User: How does this minibinder sit on its target, a MarR-family DNA-binding transcriptional regulator from Actinomycetes?

Target: MVHRLDGRATWLVGRAHLRSHGLLQEAFAAAGARPYHYRLLAALEESGPLSQAELGRAAGLDRGDVTRSLDVLGGSGLILREPDPADRKRNRVSITRAGRAELYRLDAVLTEVQERFLAPLSAGERAVFLGLVARLARDPEGAREA

Starting binder: SSDERLARFKELFEKFLRKARRAKSPRELGKILRSFLRLVIETALSVDKANRKIVYGYQQKAIEEVLRLEAQ

Co-folded model of the target and the binder:
Amino acid sequence: MVHRLDGRATWLVGRAHLRSHGLLQEAFAAAGARPYHYRLLAALEESGPLSQAELGRAAGLDRGDVTRSLDVLGGSGLILREPDPADRKRNRVSITRAGRAELYRLDAVLTEVQERFLAPLSAGERAVFLGLVARLARDPEGAREA
Amino acid sequence: SSDERLARFKELFEKFLRKARRAKSPRELGKILRSFLRLVIETALSVDKANRKIVYGYQQKAIEEVLRLEAQ
């Protein structure tokens, strides 16, 4: 254990991230799903039909990974792919009713992960924690107030 | 108190049900559910462990109701 890092916020956030990531991976695996699939379904539910390029940006996935994910989701009946009427070289992707049901099932899984991750914190501490982390995640605003 | 926050949350669940039952499309239902799920998370942060379990039970009820309404 490197004690020089004990008081360093960047170190502590990194350790907390590793724990959060592990819980997410474990929960999604147990649910028979992948975090990328959740992100694709969420984007479609929120925005309506999207191109594959827009989905790639939303999910942080390259074209090949988007295609493979959409093949799986389409094969399971969770999304539809169809040619864009305005540009036949592009596909439009939409979520199905089954896809919304799956998304909502995974929403509940994420709630359970959050409870496990936050278990060491009291209710008051959780609210403060989320507020502080949200501010840190909005990179330039905190730096510019000084 | 935790019990007061839970009671208020239950009232907001009834409001969610009324909104969901008036929704005209699956997209509108999804938006209403997203807003309620945010309320679930916010309430869960402010109540004790016993009441948190009850709040998560309402999350499941909300999901089931939206899916039932979509089947109509």
């Amino acid at each position: 254990m490197v004690h020089r890092l004990d008081g360093r916020a960047t170190w502590l956030v990194g350790r907390a991230h590793l724990r959060s990531h592990g819980l997410l991976q474990e929960a999604f695996a147990a649910a028979g799903a992948r975090p990328y699939h959740y992100r694709l379904l969420a984007a479609l539910e929120e925005s309506g039909p999207l191109s594959q390029a827009e989905l790639g940006r939303a999910a942080g996935l390259d074209r090949g990974d988007v295609t493979r994910s959409l093949d799986v989701l389409g094969g399971s009946g969770l999304i539809l792919r169809e040619p864009d009427p305005a540009d036949r070289k592009r596909n439009r992707v939409s979520i199905t009713r089954a896809g919304r049901a799956e998304l909502y099932r995974l929403d509940a899984v994420l709630t359970e992960v959050q409870e496990r991750f936050l278990a060491p914190l009291s209710a008051g501490e959780r609210a403060v924690f989320l507020g502080l982390v949200a501010r840190l995640a909005r990179d330039p605003e905190g730096a510019r107030e000084a | 108190s935790s019990d007061e926050r839970l009671a208020r949350f239950k009232e907001l669940f009834e409001k969610f049900l009324r909104k969901a039952r008036r929704a005209k499309s699956p997209r509108e239902l999804g938006k209403i559910l997203r807003s309620f799920l945010r309320l679930v998370i916010e309430t869960a942060l402010s109540v004790d462990k016993a009441n948190r379990k009850i709040v998560y039970g309402y999350q499941q009820k909300a999901i089931e109701e939206v899916l039932r309404l979509e089947a109509q």

Expert: Structures and binding effects here are all computed, with no binder made or tested. The binder's Leu33, Ile63 and Leu67, from helices 2 and 3, surround target Tyr104, while its Tyr56 and Gln59 meet target Thr111. Binder Arg34, Arg52 and Glu70 form salt bridges with target Glu45, Glu115 and Arg100, respectively. Each candidate makes substitutions in the baseline, the best binder so far, and is compared with it.

User: What does Val66 to Ala with Leu67 to Asp do?

Expert: Predicted binding is much weaker. In helix 3, Val66 grazes target Tyr104, and Leu67 rests against that ring and target Ala101. The candidate cannot be placed reliably. Lost hydrophobic cover may explain this, but neither substitution is isolated.

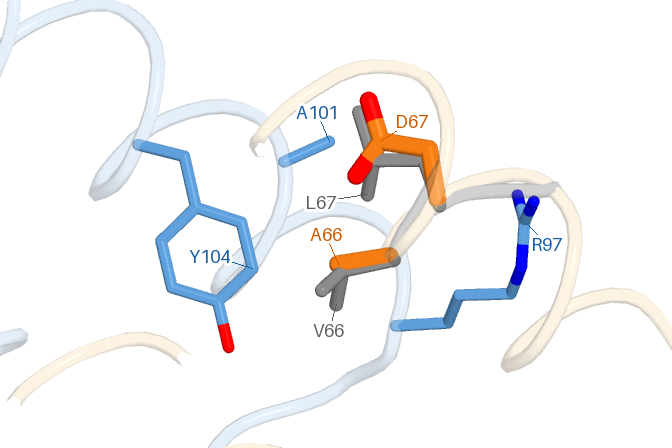
Val66 to Ala and Leu67 to Asp, overlaid on the baseline pose, with old side chains gray, new ones orange and target Arg97, Ala101 and Tyr104 blue. Here and below, any dashes link polar atoms that lie close in one sampled model; the description keeps to bonds found in a majority of the models.

User: And Ala44 to Gly?

Expert: Predicted affinity increases, making this the baseline. This loop position goes from no steady contact to brushing target Ala123. Binder Ser46 gains a hydrogen bond to target Glu115 and Val47 meets target Ala123, while Leu45 leaves target Arg126 and Leu130. Glycine's flexibility may let the loop settle differently.

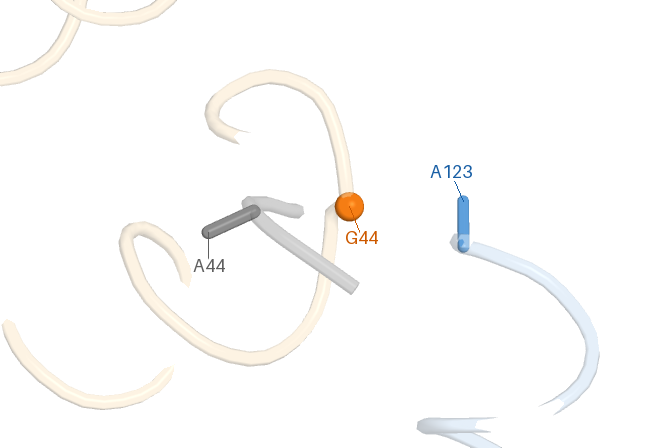
Ala44 to Gly beside target Ala123.

User: What about Ser46 to Arg?

Expert: It is predicted to destabilize the complex greatly. Serine's hydrogen bond to target Glu115 disappears, arginine only skims target Ala123 and Ala127, and the binder shifts. A short polar side chain seems to suit this loop position better.

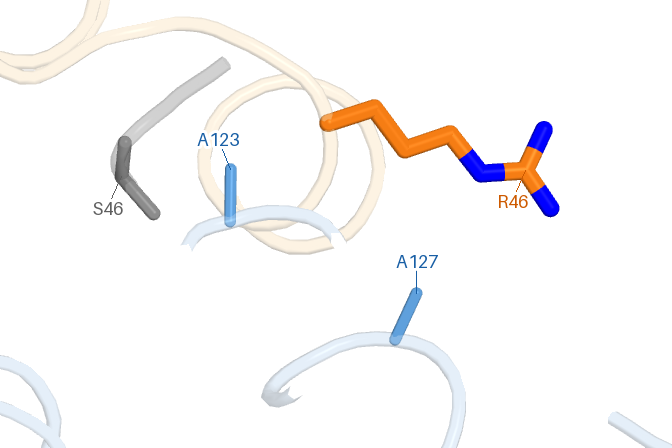
Ser46 to Arg near target Ala123 and Ala127, with the old binder overlaid on the new pose.

User: Val47 to Asp?

Expert: Predicted affinity decreases sharply. The loop's valine lies against target Ala123 and Arg126, whereas aspartate yields no dependable arrangement. Nonpolar packing apparently matters more here than a possible charge pair.

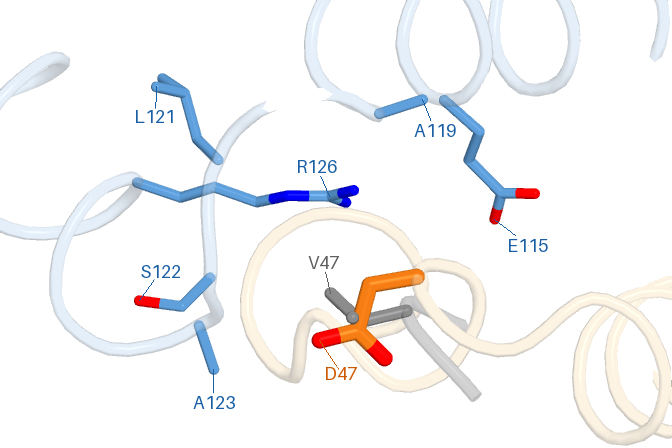
Val47 to Asp near target Glu115, Ala123 and Arg126.

User: How about Ile41 to Gln with Glu64 to Asp?

Expert: The pair is predicted to be helpful, and both enter the baseline. Ile41, in helix 2, lightly touches target Gln114 and Leu130. Gln41 has no steady partner, nor does either residue at binder position 64. The contacts neither explain the gain nor assign credit.

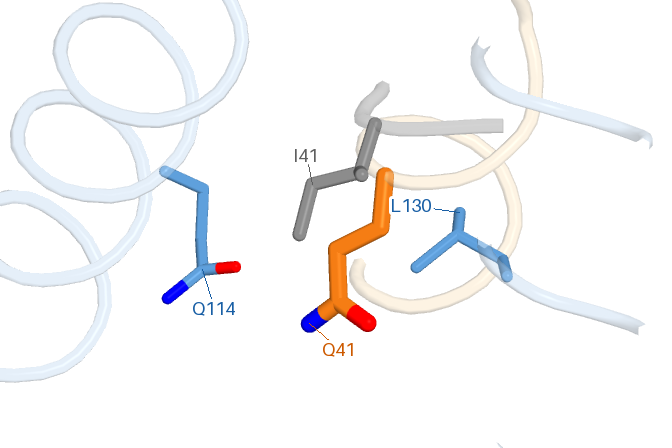
Ile41 to Gln with target Gln114 and Leu130.

User: Val66 to Glu?

Expert: This is predicted to be very harmful. Valine now sits against target Tyr104, and with glutamate the binder's placement becomes uncertain. Burying a charge beside the ring is probably costly.

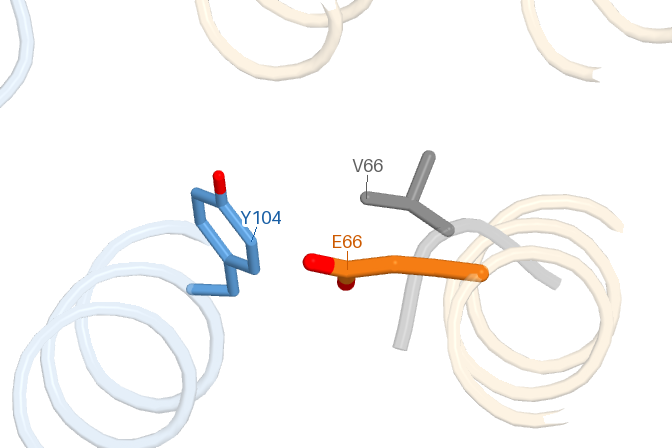
Val66 to Glu beside target Tyr104, overlaid on the baseline pose.

User: And Val66 to Ile?

Expert: Predicted binding is far weaker. Both side chains contact target Tyr104, so the contacts offer no explanation. There may be little room for an extra carbon.

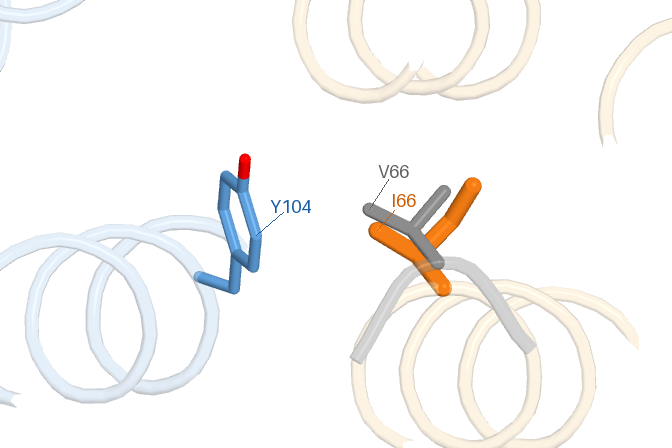
Val66 to Ile beside target Tyr104.

User: What happens with Leu67 to Glu?

Expert: Predicted affinity decreases steeply. Leucine covers target Ala101 and Tyr104, while glutamate leaves the binding mode unresolved. As with the aspartate tried here, a carboxylate probably suits this nonpolar patch poorly.

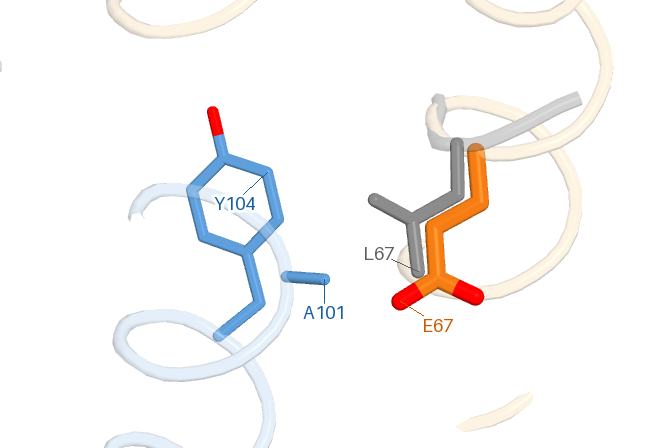
Leu67 to Glu by target Ala101 and Tyr104, overlaid on the baseline pose.

User: Arg52 to Val?

Expert: It is predicted to destabilize the complex. This helix 3 position still touches target Glu115 but loses the salt bridge, a likely cause. The contacts of binder Ser46 and Val47 also go. Gln41 gains a hydrogen bond to target Gln114 and Leu45 returns to target Arg126 and Leu130, apparently without compensating.

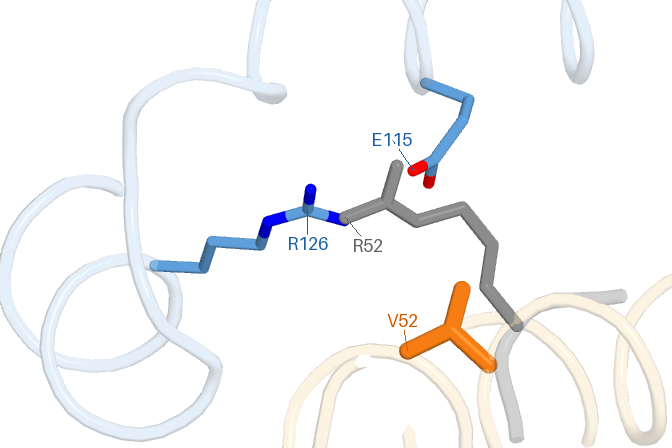
Arg52 to Val near target Glu115 and Arg126, with the old binder overlaid on the new pose.

User: Gly30 to Arg together with Asp64 to Ala?

Expert: Much weaker binding is predicted. Gly30, in helix 2, just reaches target Glu45 and Tyr104, while Asp64 has no steady target partner. No trustworthy complex emerges for the candidate. Arginine may crowd the interface, though the two effects cannot be separated.

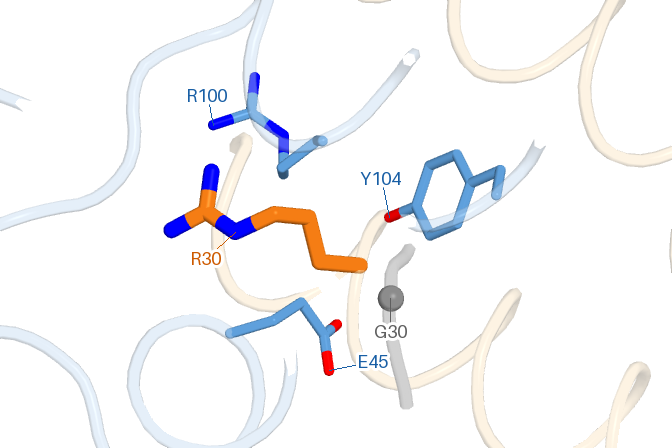
Gly30 to Arg among target Glu45, Arg100 and Tyr104.

User: What does Leu33 to Phe do?

Expert: It is predicted to be severely harmful. Leucine nestles against target Tyr104, but the phenylalanine candidate has no reliable placement. A larger, rigid ring may not fit.

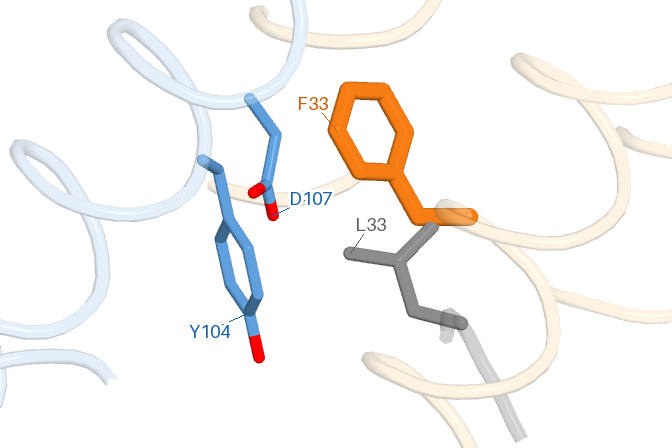
Leu33 to Phe near target Tyr104 and Asp107.

User: Val47 to Phe?

Expert: A large decrease in affinity is predicted. Valine's fit against target Ala123 and Arg126 gives way to an uncertain arrangement. Taken with aspartate, this suggests the site prefers something both compact and nonpolar.

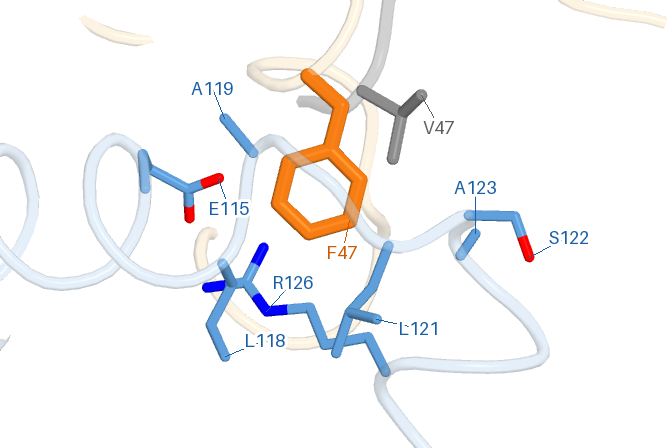
Val47 to Phe near target Leu118, Ala123 and Arg126.

User: And Gly30 to Asn?

Expert: This is predicted to destabilize the complex markedly. Glycine lies close to target Glu45 and Tyr104, and asparagine gives no well-defined docking. Both replacements tried here are consistent with a gap too narrow for their side chains.

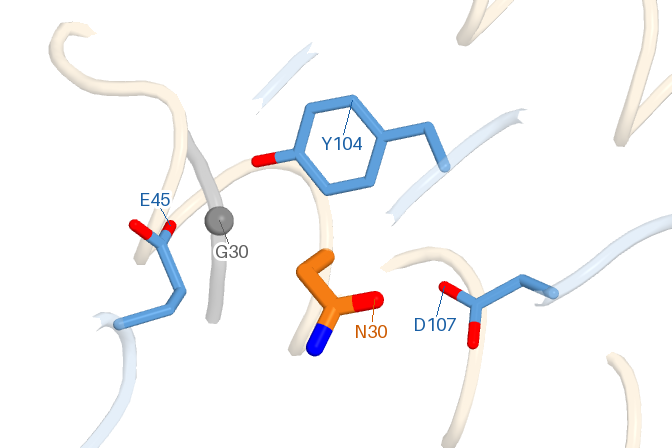
Gly30 to Asn among target Glu45, Tyr104 and Asp107.

User: Tyr56 to Ala?

Expert: Predicted binding is much weaker. Tyrosine leans on target Thr111, whereas alanine makes no lasting contact, and binder Ser46 loses its hydrogen bond to target Glu115. The ring likely fills space that a methyl group cannot.

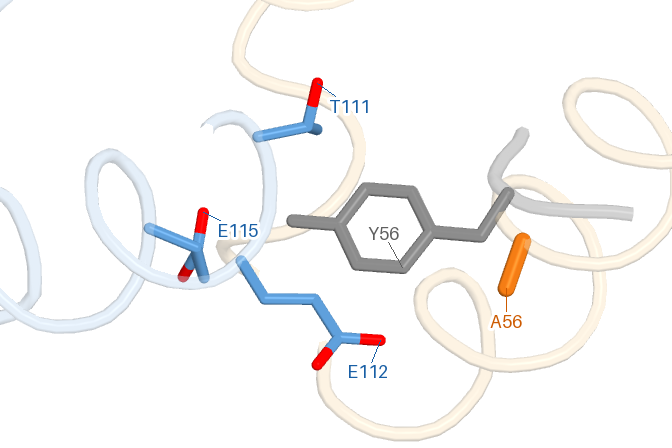
Tyr56 to Ala with target Thr111, Glu112 and Glu115.

User: How about Glu70 to Gln?

Expert: It is predicted to stabilize the complex and joins the baseline. Near the end of helix 3, a salt bridge with target Arg100 gives way to a hydrogen bond with target Tyr104. Binder Pro26 also leaves that arginine. The amide, able to donate as well as accept hydrogen bonds, may suit this spot better.

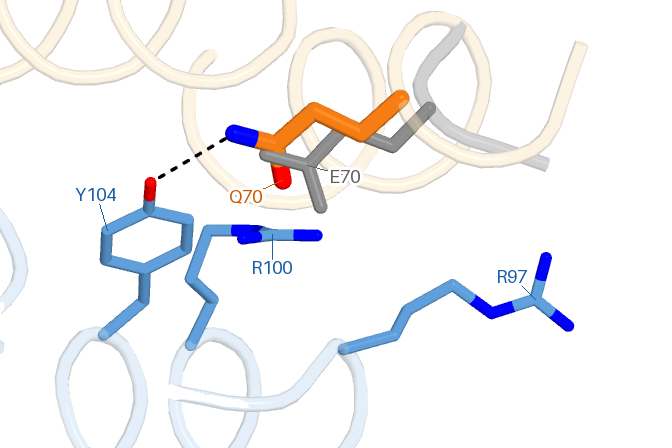
Glu70 to Gln with target Arg97, Arg100 and Tyr104.

User: Gln59 to Phe with Leu67 to Phe?

Expert: Predicted affinity decreases greatly. Gln59 touches target Ala108 and hydrogen-bonds to target Thr111, while Leu67 covers target Ala101 and Tyr104. With both rings, the binder's position is unclear. Added bulk or the missing amide could be responsible, and neither substitution can be singled out.

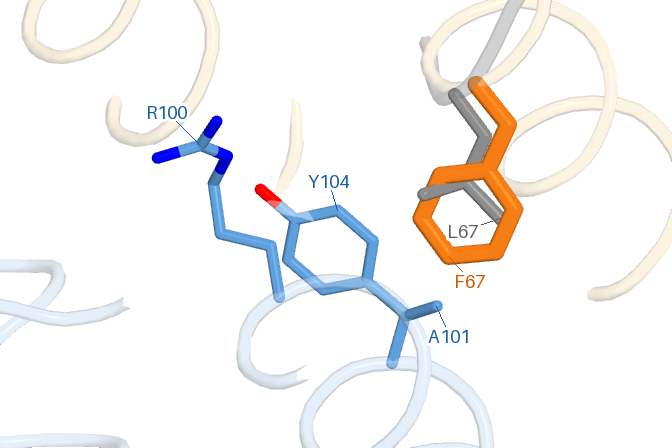
Leu67 to Phe by target Arg100, Ala101 and Tyr104, overlaid on the baseline pose.

User: Lys49 to Arg?

Expert: It is predicted to be harmless, with no clear benefit, so the baseline keeps lysine. Neither side chain steadily contacts the target from this helix 3 position. A new contact between binder Ala71 and target Arg97 makes no evident difference.

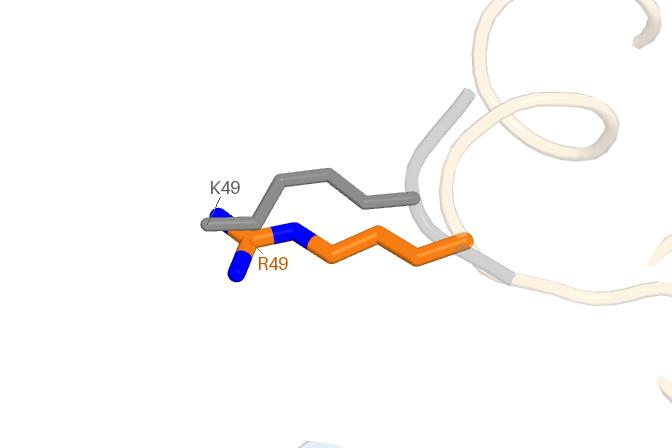
Lys49 to Arg, with the old binder overlaid on the new pose and no target residue near enough to draw.

User: Which design is best overall?

Expert: The one carrying Ala44 to Gly, Ile41 to Gln, Glu64 to Asp and Glu70 to Gln. Its predicted binding is much stronger than the starting binder's, and its interface is confidently modelled.

Final binder: SSDERLARFKELFEKFLRKARRAKSPRELGKILRSFLRLVQETGLSVDKANRKIVYGYQQKAIDEVLRLQAQ

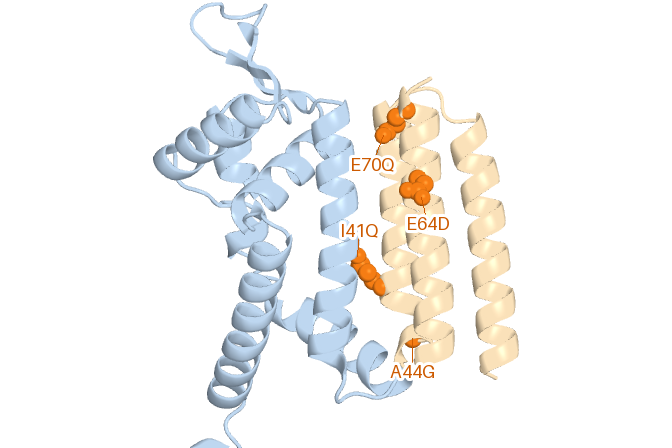
The final complex, with the target pale blue, the binder pale orange and side chains differing from the start as orange spheres.

User: What does this target want from a binder?

Expert: The predictions favor closely fitted aliphatic side chains around target Tyr104, supplied by binder Leu33, Ile63, Val66 and Leu67, with tiny Gly30 nearby and an amide at position 70 for hydrogen bonding. At target Thr111, they favor the binder's aromatic Tyr56 and retain its polar Gln59. Target Glu115 is best served by binder Arg52's positive charge and Ser46's hydroxyl, while flexible Gly44 may help compact Val47 meet target Ala123 and Arg126. Binder Arg27, Arg34 and Leu37 also make contacts, though no candidate varies them.

The predictions argue against acidic or larger side chains at binder positions 47 and 66, acids at 67, added bulk at 30, 33 or 46, and removing the charge at 52 or the ring at 56.